The starting design is a nanobody, modelled with its CDR3 lying across the strands of a mycobacterial peptide methionine sulfoxide reductase and its CDR2 alongside. Structures and effects on binding all come from computation, so they may be mistaken.

Target sequence: MVERVPEGWTRAIYNGRTYGLARTTRAGGRSIAIFAEELGGTDLISANVYRTVAADHLRACEMPTAKVLAFLRAWTPA

Starting nanobody, numbered sequentially along the chain: QVQLVESGGGLAKPGGSLRLSCVATGTSLRISPLGWYRQAPGKDRELVAEIGAGGERYYADSVKGRFTISRDDAKNAVYLQMSDLKSEDTAVYYCNIFQFLRRGERLGAVDYWGQGTRVTVSS

The binder's F98, F100 and L107 cover a patch formed by the target's A22, T24, A33 and F35. Nearby, the target's R26 is held by binder residues E50, N96 and D111. Each variant is compared with the reference, the best design so far.

## Position 33

What does P33N do in CDR1? It is predicted to boost binding, and becomes the reference. Proline only grazes the target's R26 and N48, whereas asparagine hydrogen-bonds to N48. That bond plausibly outweighs the contacts that CDR2 loses with the target's C61 and Y50.

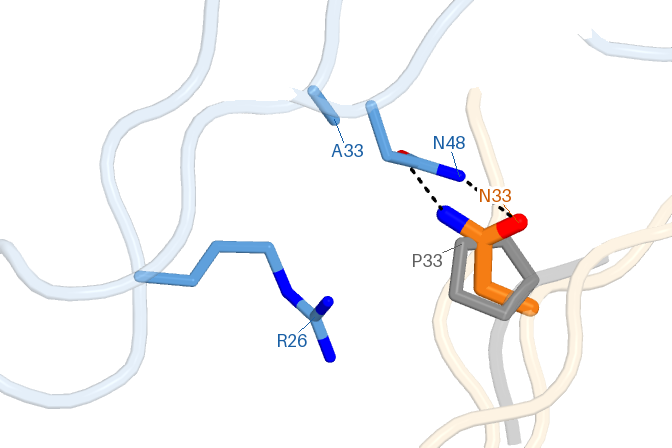
P33N beside the target's R26, A33 and N48, with the old side chain gray, the new one orange and target residues blue. The close-ups each come from a single predicted structure, whose polar contacts are dashed; the description keeps to bonds found in a majority of the models.

## Prolines and an alanine

How do A53P, F98A and L107P fare together? The variant is a far poorer predicted binder, with no reliable placement on the target. In CDR3, F98 covers the target's T24, R26 and A33, and L107 covers A22 and F35. Shrinking both probably strips away hydrophobic contact, though no change is tested alone.

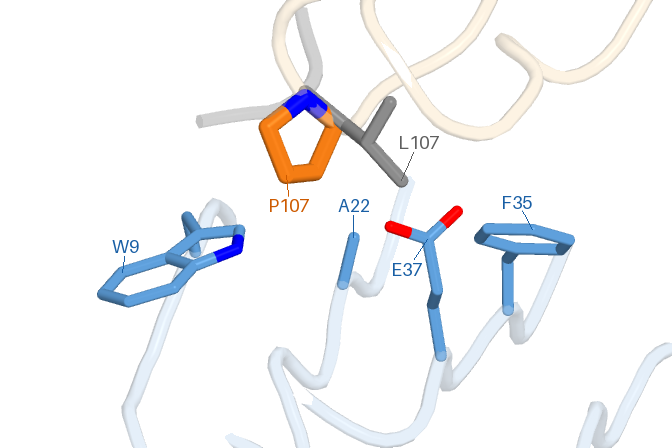
L107P with the target's W9, A22, F35 and E37.

## Positions 52, 100 and 107

What about G52I, F100D and L107T? Binding is predicted to be much weaker, and no convincing pose emerges. Both F100 and L107 rest against the target's A22 and F35, where a charged or polar group would likely pay to shed its water. Isoleucine may also crowd CDR2 near the target's N48.

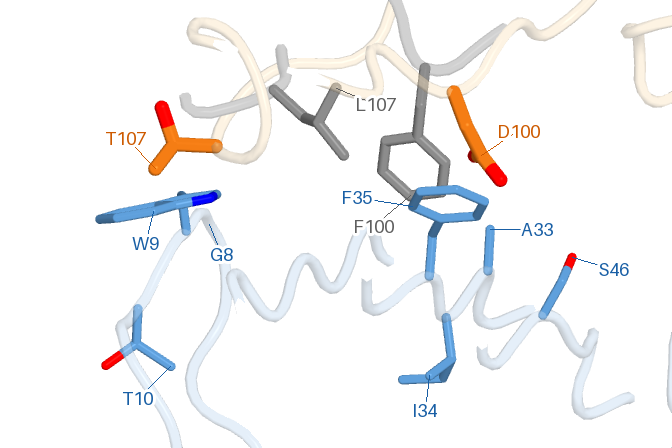
F100D and L107T, overlaid on the reference pose near the target's W9, A33 and F35.

## Around the polar contacts

Where do N33L, E50I and A109H lead? They are predicted to diminish binding sharply, leaving the pose uncertain. Leucine cannot keep N33's hydrogen bond to the target's N48, nor can isoleucine keep E50's bonds to R26 and Y50. Either loss could matter, as could histidine's bulk against the target's T24.

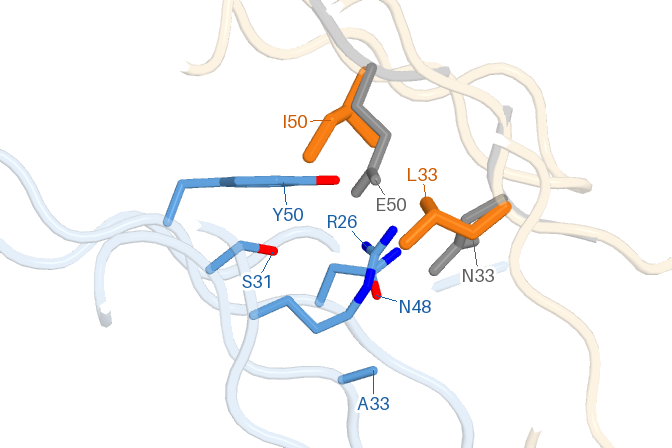
N33L and E50I, overlaid on the reference pose near the target's R26, N48 and Y50.

## A methyl group in CDR2

Does G52A alone matter? Predicted binding is about the same, so the reference stays. Glycine brushes the target's N48, and alanine merely adds a light touch on C61. There seems to be room for a methyl group, but little for it to grip.

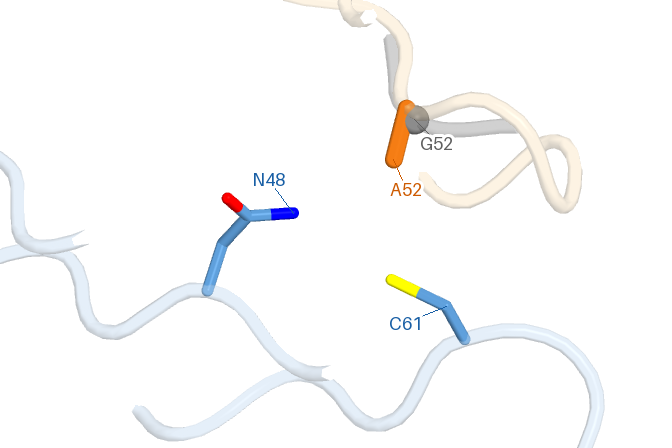
G52A with the target's N48 and C61.

## Beside the target's R26

What happens with N33T and N96W? This is a much poorer predicted binder. Threonine bonds to the target's R26 instead of N48, while tryptophan leans on R26 in place of N96's hydrogen bond. The binder's D111 also loses its salt bridge to R26, suggesting that added bulk is a poor trade for this polar network.

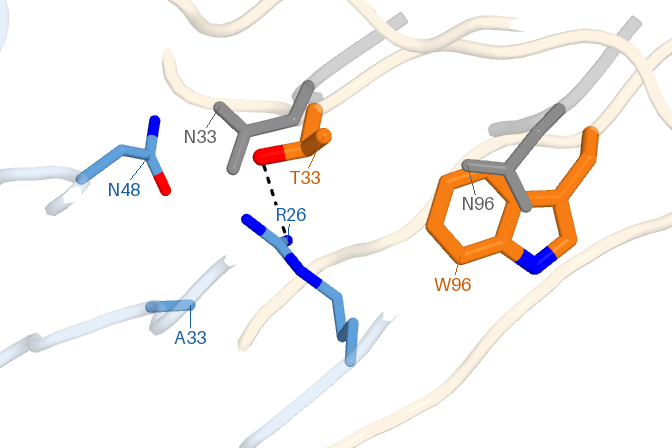
N33T and N96W with the target's R26, A33 and N48.

## A proline in each CDR

How does the binder take N33P, A53P and R106P? It is predicted to bind more weakly. The hydrogen bond to the target's N48 goes, though P53 meets N48 and C61, and P106 still touches W9. The pose shifts, with some contacts gained and others lost. Undoing the earlier P33N change is a plausible contributor.

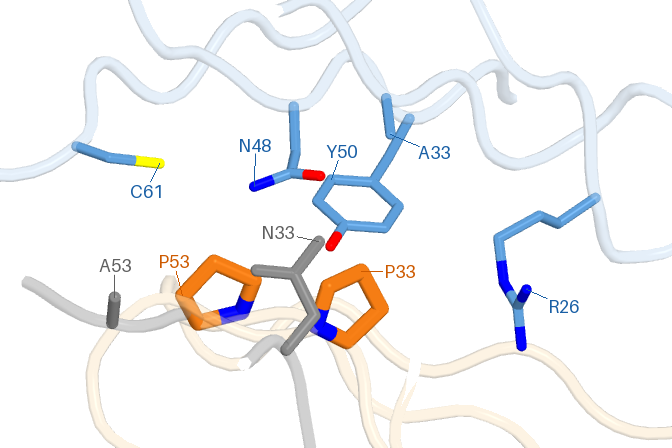
N33P and A53P with the target's R26, N48, Y50 and C61.

## Charges at 53 and 106

What do A53D and R106K bring? Predicted binding is essentially unchanged. Aspartate sits near the target's like-charged E62, lysine lies against W9 as arginine did, and the binder's L107 now reaches W9 too. The effects may be small, or may cancel.

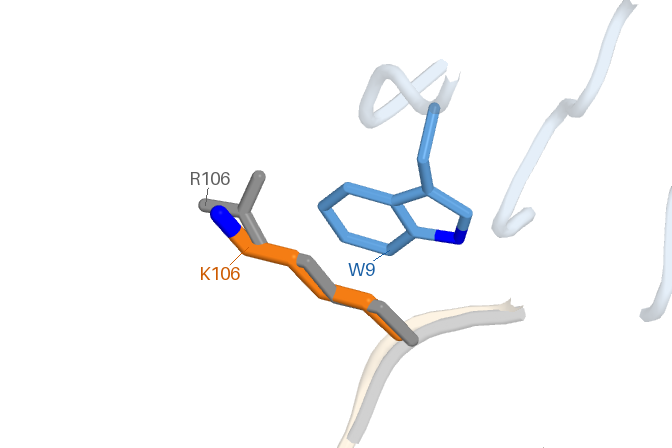
R106K with the target's W9.

## Polar side chains in CDR3

What follows from N96E, F98Q and F100Q? The variant is predicted to bind far more weakly and has no dependable pose. Glutamate could in principle pair with the target's R26, as N96 does by hydrogen bonding. But glutamines are probably poor substitutes for the rings covering the target's T24, A33 and F35.

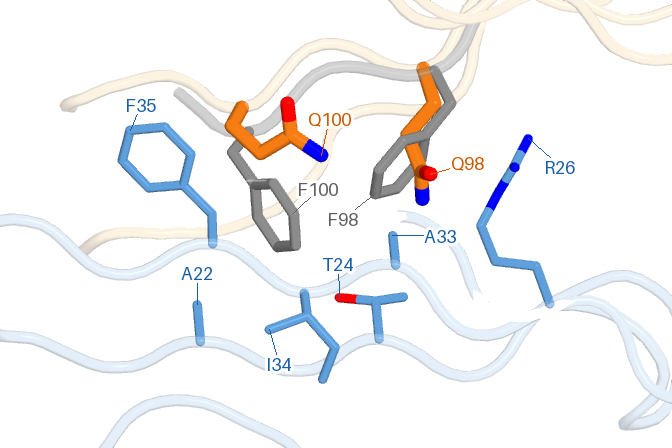
F98Q and F100Q, overlaid on the reference pose near the target's T24, R26, A33 and F35.

## Positions 102 and 111

And R102P with D111S? The pair is predicted to diminish binding greatly, and the pose is in doubt. These CDR3 residues form salt bridges, R102 to the target's E37 and D111 to its R26. Both charges disappear, and proline may also distort the loop.

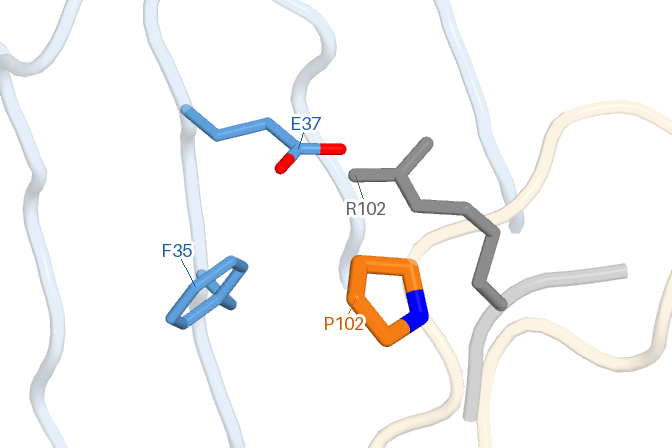
R102P, overlaid on the reference pose near the target's F35 and E37.

## Positions 53 and 107

How does A53P do alongside L107I? The result is a far better predicted binder, and both changes carry forward. Where alanine only skimmed the target's E62, proline settles against C61. Isoleucine keeps leucine's contacts with A22 and F35 and extends to W9 and E37. Closer fit at either site could explain the gain. Notice that A53P also appeared in poorer variants, so a combination says little about any one member.

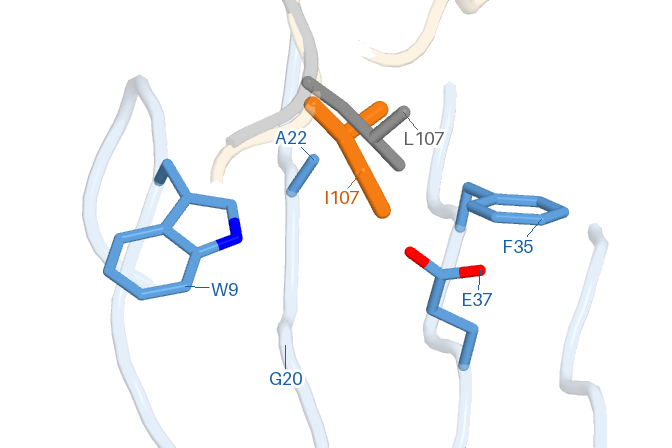
L107I with the target's W9, A22, F35 and E37.

## The ring at 100

What does F100W do? It is predicted to bind more tightly and becomes the reference. Tryptophan retains phenylalanine's contacts with the target's A22, A33, I34 and F35, and adds R23 and T24. The broader ring appears to suit this patch, even though the binder's I107 lets go of W9 and A22. The binder's R57 also gains a backbone hydrogen bond to the target's R59.

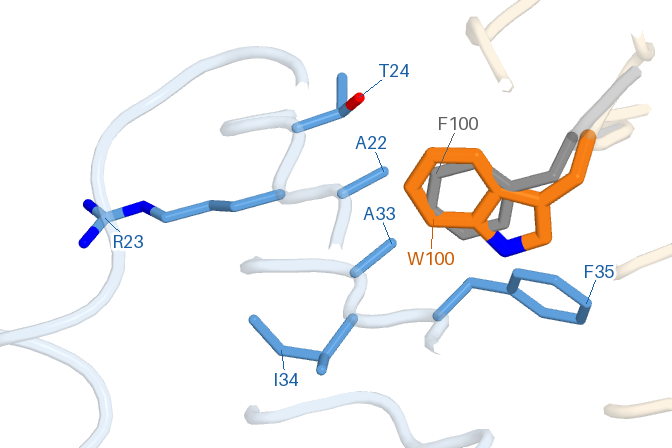
F100W with the target's A22, R23, T24, A33, I34 and F35.

## Tyrosine at 53

What about P53Y in CDR2? It gives a poorer predicted binder. Tyrosine keeps proline's contacts with the target's C61 and E62, and adds a hydrogen bond to S46. However, the binder's E56 leaves C61, and R57 loses its backbone bond to R59. The larger side chain may unseat the loop.

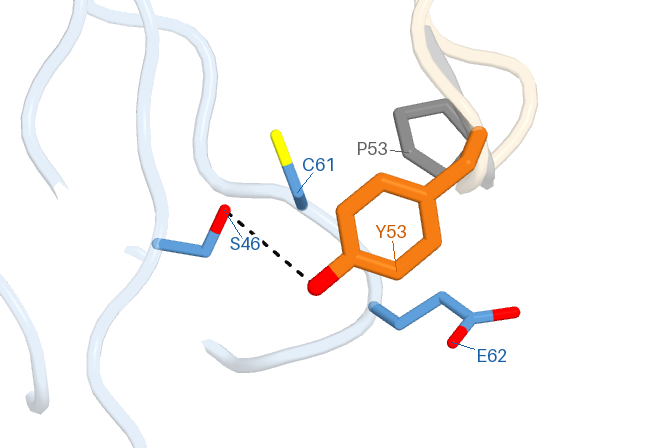
P53Y with the target's S46, C61 and E62.

## Across the three loops

How do I31F, R57T and A109P perform? Together they are predicted to boost binding, and all enter the reference. F31 just reaches the target's E62, where isoleucine had no lasting contact. T57 keeps the backbone bond to R59, and P109 rests on T24 as alanine did. Such similar contacts do not explain the gain.

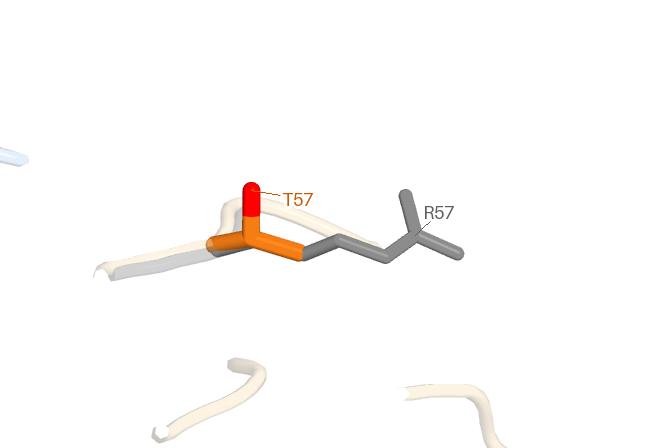
R57T, with no target residue close enough to be drawn.

## Valine at 54

What does G54V change in CDR2? Predicted binding is much weaker. Valine presses against the target's E62, which glycine hardly met, while the binder's P53 loses touch with it. The loop may need glycine's small size or its backbone freedom.

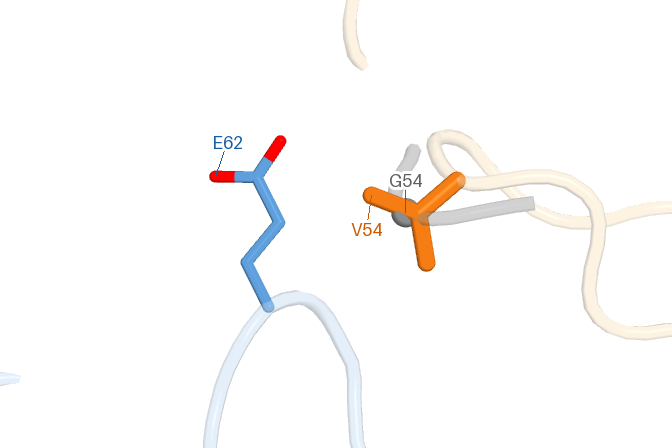
G54V with the target's E62.

## The side chain at 57

Does T57Y make a difference? It leaves predicted binding about level, and threonine stays. Both residues bond to the target's R59 through the backbone, which is probably why the side chain matters little here.

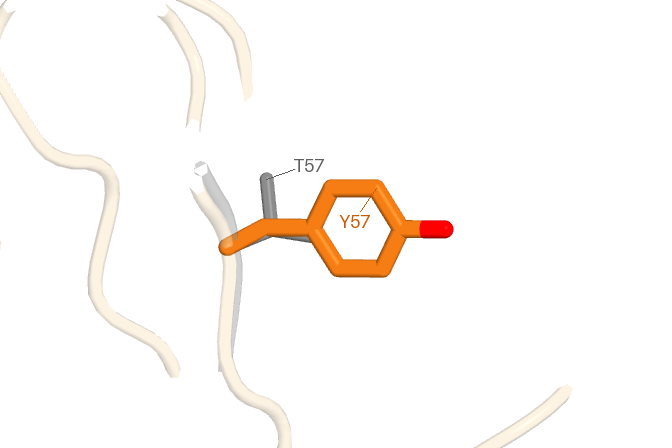
T57Y, with no target residue near enough to be shown.

## Positions 100, 106 and 107

What comes of W100F, R106P and I107L? This variant is a far poorer predicted binder. Phenylalanine gives up the target's R23 and I34, although P106 keeps W9 and leucine adds W9 and A22. Losing tryptophan likely contributes, given its earlier benefit, but the other changes may share the cost.

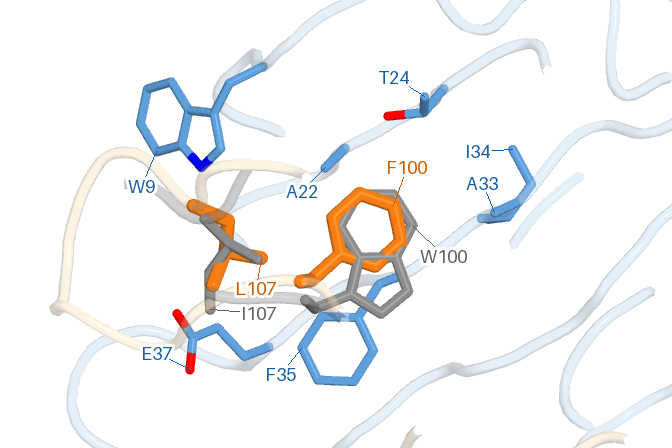
W100F and I107L with the target's W9, A22, T24, I34, F35 and E37.

## What this target wants

The best design carries I31F, P33N, A53P, R57T, F100W, L107I and A109P. It has a confidently modelled interface and is predicted to bind far more tightly than the start.

Final nanobody: QVQLVESGGGLAKPGGSLRLSCVATGTSLRFSNLGWYRQAPGKDRELVAEIGPGGETYYADSVKGRFTISRDDAKNAVYLQMSDLKSEDTAVYYCNIFQWLRRGERIGPVDYWGQGTRVTVSS

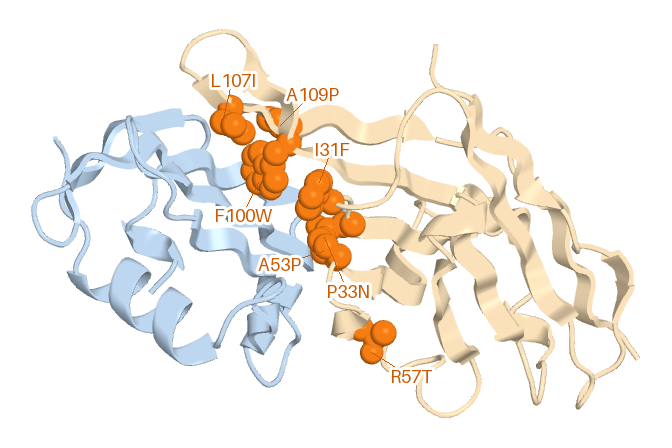
The final complex, with the target pale blue, the binder pale orange and side chains that differ from the start as orange spheres.

The predictions favor hydrophobic cover from CDR3 over the target's strands: F98 against T24, R26 and A33, tryptophan at 100 across the patch from A22 to F35, and I107 beside F35. They also favor polar partners around that patch, with the binder's N33 bonding to the target's N48, R102 pairing with E37, and E50, N96 and D111 holding R26. Much of this evidence comes from combined changes, while N33 and W100 are supported individually.

In CDR2, the predictions favor compact residues near the target's C61 and E62, namely proline at 53 and glycine at 54, while 57 accepts threonine or tyrosine. They argue against bulk at 53 or 54, against small or polar replacements for the CDR3 rings, and against giving up the salt bridges to the target's R26 and E37.